Side-chain swaps in a nanobody against a Gracilibacillus thioredoxin family protein

The site on this thioredoxin family protein from Gracilibacillus poses a mixed chemical problem. Aliphatic and aromatic side chains lie among lysines, glutamates and exposed backbone groups, so a binder must cover nonpolar surface without leaving nearby polar groups unsatisfied. All structures and effects described here are model predictions, and none has been checked by experiment.

Target sequence: MEELKEKTWNILNGEKAIIFIYTPFCATCQLAEKMIHIIEQENQSRVIYQMNASFYPDFMADNKIESVPALVFWDGARVQDKIYAMESVTKLFNIIGEWEQKWSISQ

Starting nanobody: QVQLVESGGALVQPGGSLRLSCAASGFTVSRFAARWYRQAPGKEREWVAGMNSSGKYISYEDSVKGRFTISRDDARNTVYLQMNSLKPEDTAVYYCNVFDMRQYWGQGTQVTVSS

This is the structural model for those sequences.
């Protein structure tokens, strides 16, 4: 996953993205990260960003992201959809696939 | 097929200029955010410049800001990197990248800045 930085956030204005939200030393975040890594290896053209929630308190509050880990869909202006239940690789893969299809330019 | 092809890499003296091109085929490049990366020998690939799909938001890595300009020609389906005031530390393979939840890479073009 690519870590979000100030300059990456600037380019995401008007762009769709999938973002994994975590904090350091979070055991459930570490498990979710491993699941997302498996999904990335399945298709290396897939881009999933990661964001340390500790550096972005306003983003968390503005988008009502109430816990970590979270996986969110950024529509270019706001978080459009979010999940907190990182249950399995299969469920995460299906949700990511649904977001990619629903929000793809080439529908 | 989706394809990106970089060109314009060359050997150039310090202080010189180059224009890199990234020609897209199989898709409309302006529907994606565009990025330039570079990789020097023995180093990790680093982000250099980016532009969102509308072209409204543009950002540069600090060491190239004011010297490099990303742009796009929608009629030619091509992304550019204008590189001015080139320095030896700019020596790298330059890669074009586009993304919209998925990403595509070009093959790279070599830029060498040497006396």
């Amino acid at each position: 996953m690519e870590e979000l930085k100030e300059k990456t956030w600037n380019i995401l204005n008007g762009e769709k993205a999938i973002i994994f939200i975590y904090t350091p030393f979070c055991a459930t975040c570490q498990l979710a990260e491993k699941m997302i890594h498996i999904i990335e290896q399945e298709n290396q053209s897939r881009v999933i960003y990661q964001m340390n929630a500790s550096f972005y308190p306003d983003f968390m509050a503005d988008n009502k992201i109430e816990s970590v880990p979270a996986l969110v869909f950024w529509d270019g202006a706001r978080v459009q959809d979010k999940i907190y239940a990182m249950e399995s690789v299969t469920k995460l893969f299906n949700i990511i696939g649904e977001w990619e299809q629903k929000w793809s330019i080439s529908q | 097929q989706v394809q990106l092809v970089e060109s314009g890499g060359a050997l150039v003296q310090p202080g010189g200029s180059l224009r890199l091109s990234c020609a897209a085929s199989g898709f409309t490049v302006s529907r994606f955010a565009a990025r330039w990366y570079r990789q020097a020998p023995g180093k990790e690939r680093e982000w250099v410049a980016g532009m969102n799909s509308s072209g409204k938001y543009i950002s540069y890595e600090d060491s190239v800001k004011g010297r490099f300009t990303i742009s796009r020609d929608d009629a030619r389906n091509t992304v550019y990197l204008q590189m001015n005031s080139l320095k030896p530390e700019d020596t790298a393979v330059y890669y074009c990248n586009v993304f919209d939840m998925r990403q595509y890479w070009g093959q790279g073009t070599q830029v060498t800045v040497s006396s």

Residues are numbered sequentially along each chain, not by an antibody scheme. In the starting model, the nanobody's CDR2 and adjacent framework lie along the target from Lys7 to Glu15, while CDR3 meets target residues around Val47 and Glu100. Each step makes one or more swaps in the template, the best design so far, and is compared with it.

Step 1. S53T/S54R alters CDR2, where Ser53 hydrogen-bonds to the target's Glu15 through both side chain and backbone, and Ser54 only grazes it. The pair is predicted to weaken binding. No reliable pose emerges; added bulk may disturb the close fit against Glu15, though neither swap is isolated.

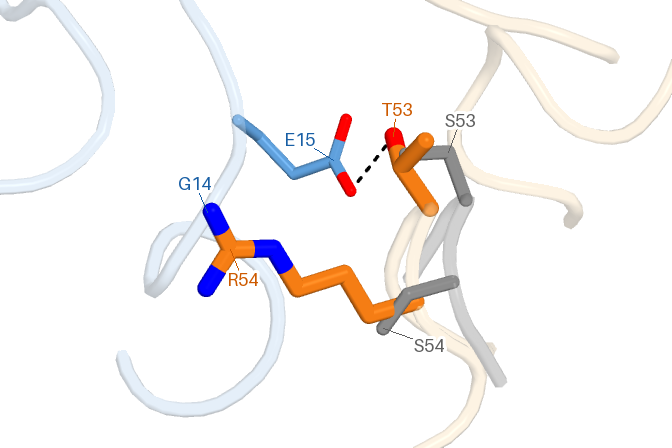
S53T/S54R beside target Gly14 and Glu15, with old side chains in gray, new ones in orange and target residues in blue. Only one of the repeated predictions is pictured each time, with dashes for its possible hydrogen bonds; a bond that most other predictions lack is treated as absent in the text.

Step 2. Y57L replaces a CDR2 ring that rests on the target's Asn10 and Asn13. Affinity is expected to fall. The variant cannot be placed with confidence, but a flat ring plausibly covers these amide-bearing residues better than branched leucine does.

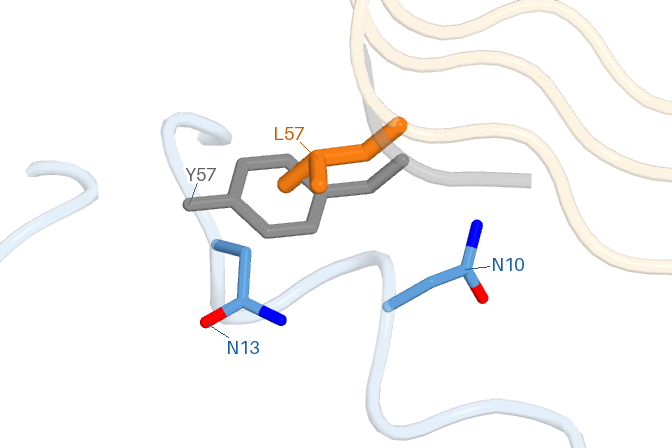
Y57L with target Asn10 and Asn13.

Step 3. S53A/D100P removes the hydroxyl that bonds to target Glu15, along with a CDR3 aspartate that touches target Ile105 and lies near the like charge of Glu15. Weaker binding is predicted. The pose is uncertain; the lost hydrogen bond or proline's backbone constraint could outweigh any relief of repulsion.

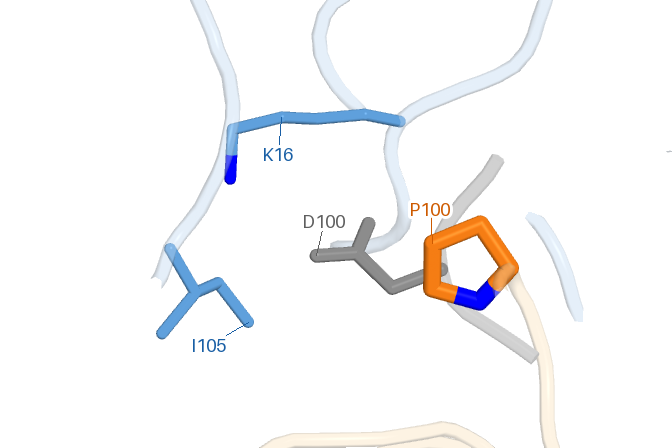
D100P overlaid on the template's pose, near target Lys16 and Ile105.

Step 4. R31Y/F32L changes CDR1, where Arg31 leans on the target's Ile105 and Phe32 brushes its Glu15. Together the swaps are expected to reduce affinity. With no dependable pose, contacts cannot explain the result.

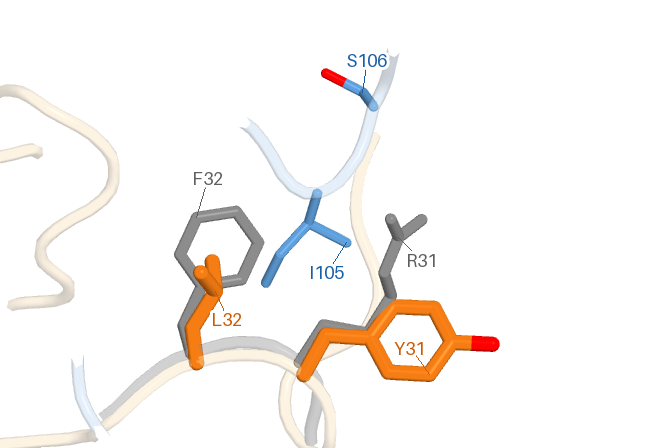
R31Y/F32L overlaid on the template's pose, near target Ile105 and Ser106.

Step 5. F99V shrinks a CDR3 residue that lies against the target's Leu12 and Tyr49. This swap is predicted to strengthen binding greatly and enters the template. Val99 gives up those contacts and meets target Val47 instead. The ring may have been too bulky, with valine letting the loop settle more comfortably.

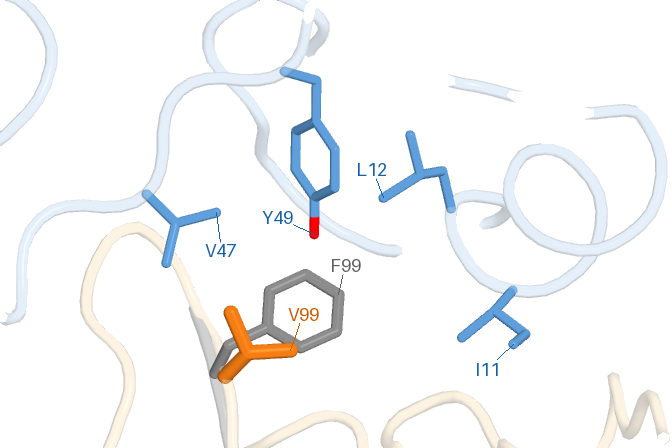
F99V among target Ile11, Leu12, Val47 and Tyr49.

Step 6. I58L/Q103L involves residues that bind through their backbones: Ile58 in CDR2 to target Asn10, and Gln103 in CDR3 to target Ser45. Gln103 also lies against Ser45 and Val47. A large loss of affinity is expected, and the pose is unresolved. Leucine could form the same backbone bonds, so altered loop shape or loss of the glutamine amide may be responsible.

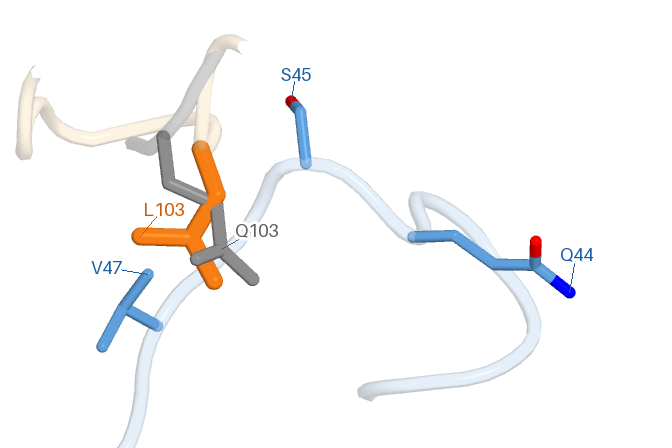
Q103L overlaid on the template's pose, with target Gln44, Ser45 and Val47.

Step 7. Y57F/M101F removes the hydroxyl from the ring on target Asn10 and Asn13, and replaces a CDR3 methionine nestled among target Lys16, Ile18, Phe73, Trp99 and Glu100. The combination is expected to enhance affinity and becomes the template. Phe57 keeps its contacts. Phe101 retains the backbone bond to target Val47 and trades Trp99 for Ala17 and Trp103. Elsewhere, the binder's Trp47 gains target Thr8, and its Arg31 loses a hydrogen bond to Ile105. A rigid ring may fill the largely hydrophobic pocket better, although the swaps are not separated.

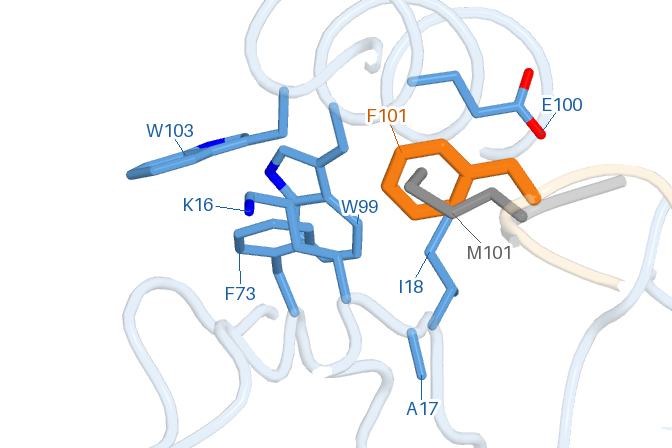
M101F among target Lys16, Ala17, Ile18, Phe73, Trp99, Glu100 and Trp103.

Step 8. R31K/F57M exchanges an arginine now barely reaching target Ile105 and the ring on target Asn10 and Asn13. Predicted binding weakens sharply. Lys31 does contact Ile105, but Met57 holds only Asn13, and the binder's Ile58 and Ser59 lose their hydrogen bonds to Asn10. The ring may help seat this whole stretch of CDR2.

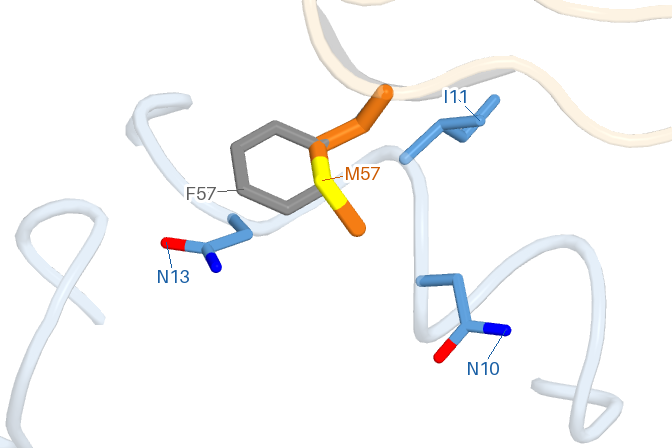
F57M with target Asn10, Ile11 and Asn13.

Step 9. R31Y, this time alone, replaces the arginine at the fringe of target Ile105. It is expected to reduce affinity substantially. No trustworthy pose results, and such a marginal original contact does not explain so large an effect.

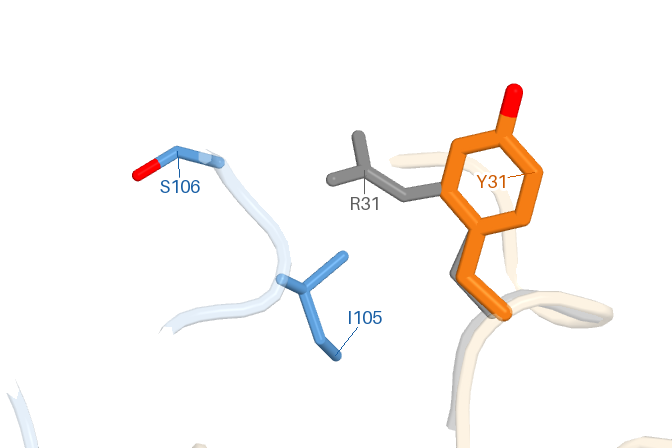
R31Y overlaid on the template's pose, near target Ile105 and Ser106.

Step 10. F101W enlarges the CDR3 ring seated among target Lys16, Ala17, Ile18, Phe73, Glu100 and Trp103. Much weaker binding is predicted. Trp101 keeps the Val47 backbone bond and touches Glu100 and Trp103, but loses the rest of the pocket. The binder's Asp100 gains target Trp103, while its Ser59 loses a bond to Asn10. The indole appears too large to enter as phenylalanine does.

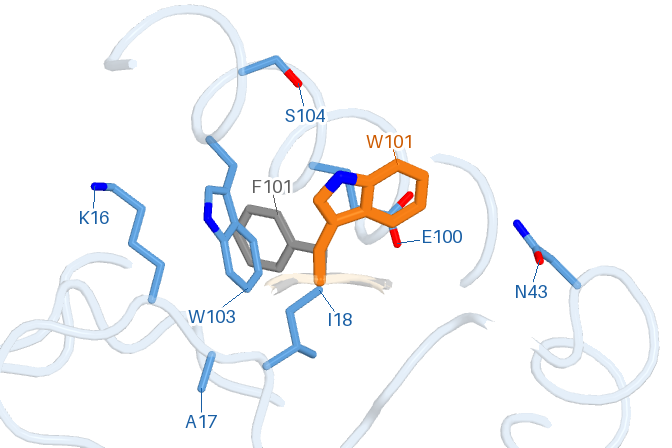
F101W with target Lys16, Ala17, Ile18, Glu100 and Trp103.

Step 11. F57M/R102N replaces the ring on target Asn10 and Asn13 and a CDR3 arginine that contacts target Ser45 and Arg46. That arginine forms a salt bridge with target Glu100 but faces a like charge in Arg46. Expected affinity drops steeply, and the model finds no settled pose. Met57 also features in step 8, which makes it a suspect and leaves the effect of Asn102 unknown.

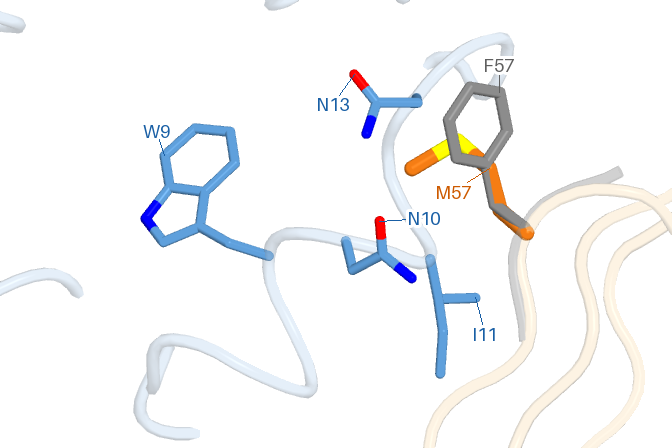
F57M overlaid on the template's pose, with target Trp9, Asn10, Ile11 and Asn13.

Step 12. G50N/F57T adds a side chain to a CDR2 glycine that skims target Ile11 and removes the ring from target Asn10 and Asn13. The swaps are predicted to weaken binding markedly. The pose is unreliable; crowding at position 50 and poorer coverage by threonine are both plausible causes.

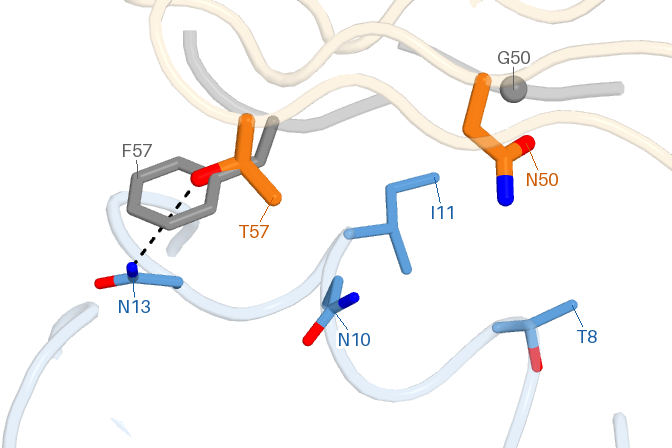
G50N/F57T near target Thr8, Asn10, Ile11 and Asn13.

Step 13. M51W enlarges a CDR2 residue that scarcely touches target Ile11. A large reduction in affinity is expected. Trp51 makes no better contact, and the binder's Trp47 and Ser59 lose Ile11 as its Arg35 gains it. The extra bulk probably shifts neighboring residues.

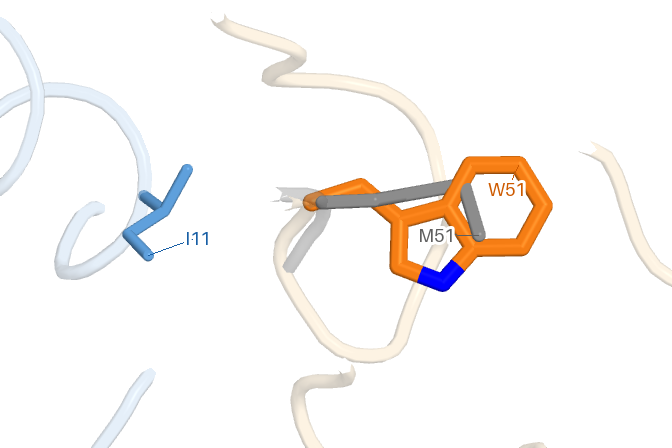
M51W near target Ile11.

Step 14. A33K/R102I lengthens a CDR1 alanine resting on target Glu15 and replaces the arginine between target Arg46 and Glu100. Binding is predicted to strengthen, and both swaps carry forward. Lys33 contacts target Leu12 as well as Glu15, without a salt bridge. Ile102 stays against Ser45 and Arg46, shedding both the repulsion and the Glu100 salt bridge. Added packing, relief of repulsion or both may account for the gain.

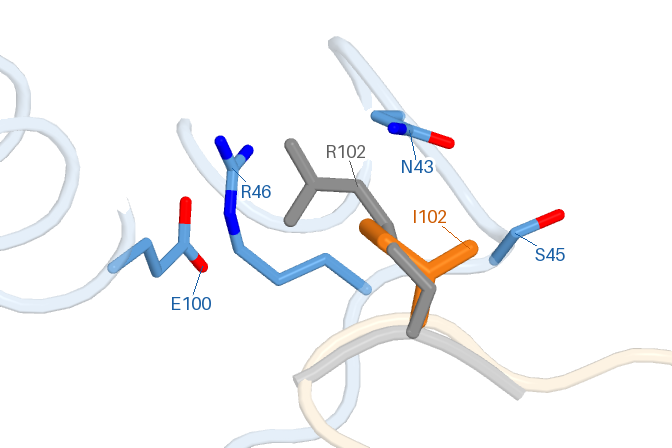
R102I with target Asn43, Ser45, Arg46 and Glu100.

Step 15. K33I/F57Y replaces the lysine on target Leu12 and Glu15 and restores the hydroxyl to the ring on target Asn10 and Asn13. This pair is expected to enhance affinity and forms the new template. Ile33 contacts Ile11 and Glu15, while Tyr57 keeps the same partners. Nonpolar packing on Ile11 is a likely benefit, but the hydroxyl may also contribute.

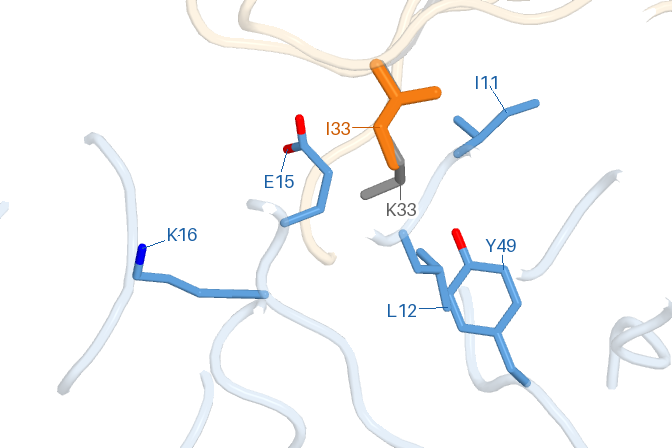
K33I among target Ile11, Leu12, Glu15, Lys16 and Tyr49.

Step 16. R35A/Y57F removes a CDR1 salt bridge to target Glu2 and the hydroxyl of the ring on target Asn10 and Asn13. Far weaker binding is predicted. The nanobody adopts a different pose, with Phe57 on target His37, Ile38 and Gln41, and Ala35 just reaching Val89. Because earlier templates accommodate Phe57, the lost salt bridge is the likelier cause.

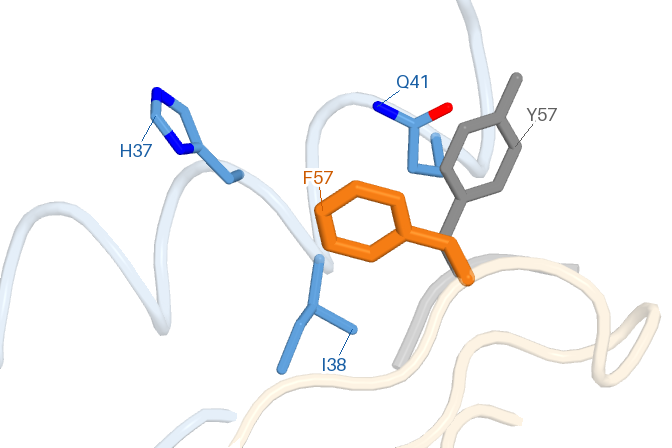
Y57F with the template overlaid on the variant's pose, near target His37, Ile38 and Gln41.

Step 17. I33L/S53F reshapes the residue on target Ile11 and Glu15 and replaces the serine hydrogen-bonded to Glu15. The swaps are expected to reduce affinity considerably. Leu33 keeps its partners, whereas Phe53 lies on Gly14 and Glu15 with only the backbone bond remaining. The binder's Trp47 and Asn52 lose Ile11, its Ile58 loses Asn10, and its Lys65 approaches the like charge of target Lys7. The new ring may displace CDR2.

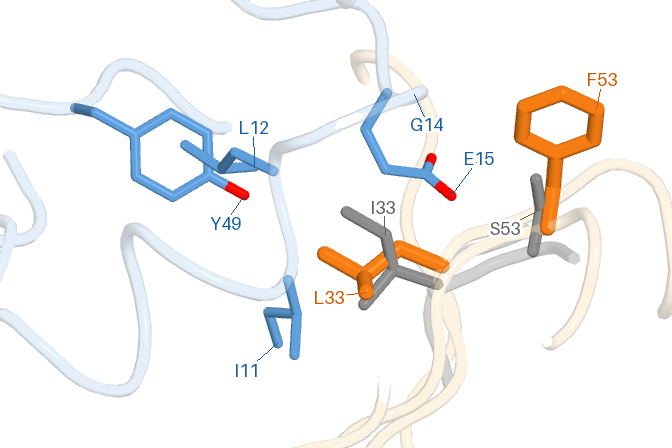
I33L/S53F with target Ile11, Leu12, Gly14, Glu15 and Tyr49.

Step 18. I33V trims a carbon from the side chain on target Ile11 and Glu15. Predicted binding is essentially unchanged, so the template keeps Ile33. Val33 holds the same contacts, although the binder's Ile58 loses its bond to Asn10. Either beta-branched residue seems adequate.

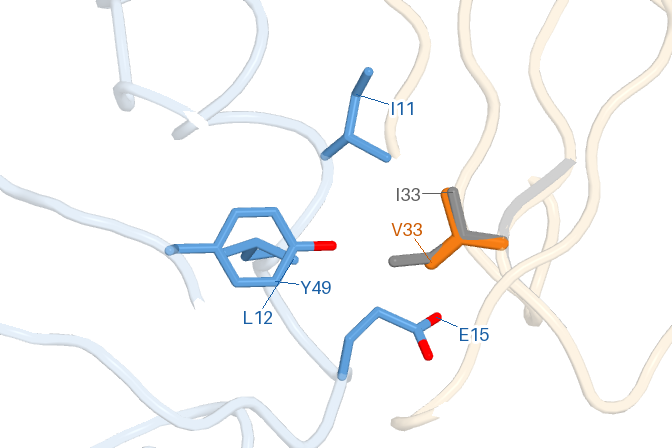
I33V among target Ile11, Leu12, Glu15 and Tyr49.

Step 19. R35K/I58V shortens the arginine paired with target Glu2 and the isoleucine whose backbone bonds to target Asn10. The pair is predicted to weaken binding. Both polar links survive and Lys35 gains target Ile11, but the binder's Ile33, Trp47 and Ser59 all lose it. Keeping the charge apparently does not suffice to preserve the surrounding packing, though either swap could be responsible.

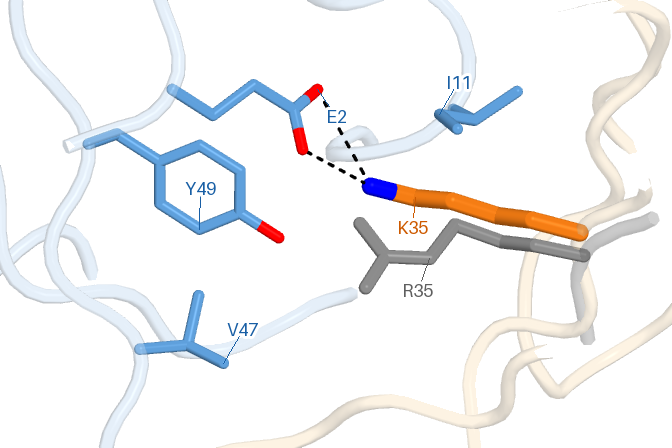
R35K with target Glu2, Ile11, Val47 and Tyr49.

The best design overall comes from step 15 and differs from the start by A33I/F99V/M101F/R102I. Its interface is modelled with confidence, and it is predicted to bind much more strongly than the starting nanobody.

Final nanobody: QVQLVESGGALVQPGGSLRLSCAASGFTVSRFIARWYRQAPGKEREWVAGMNSSGKYISYEDSVKGRFTISRDDARNTVYLQMNSLKPEDTAVYYCNVVDFIQYWGQGTQVTVSS

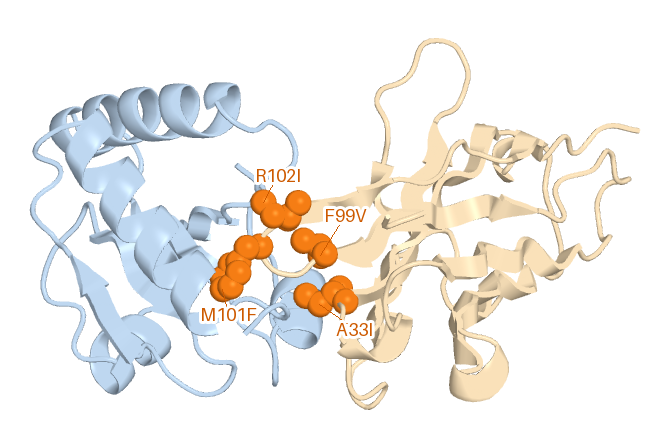
The final complex, with the target in pale blue, the binder in pale orange and side chains that differ from the start as orange spheres.

Against this target, the predictions favor compact hydrophobic side chains held within a polar framework. In the binder's CDR3, they favor valine at 99 against target Val47, the clearest single gain, and phenylalanine at 101 in the pocket around Ile18 and Phe73. Isoleucine at 102 suits the spot beside target Arg46, although it and Phe101 each arrive with another swap. Binder position 33 takes isoleucine or valine against target Ile11 and Glu15, and position 57 favors tyrosine or phenylalanine over Asn10 and Asn13.

The favored designs also keep Arg35 paired with target Glu2, Ser53 bonded to Glu15, Asp62 paired with Lys7, and Trp47 and Ser59 against Ile11. Backbone bonds from binder positions 58, 101 and 103 reach target Asn10, Val47 and Ser45, respectively. The predictions argue against tryptophan at 51 or 101, tyrosine at 31 and nonaromatic residues at 57, and, less directly, against losing the hydroxyl at 53 or the arginine at 35.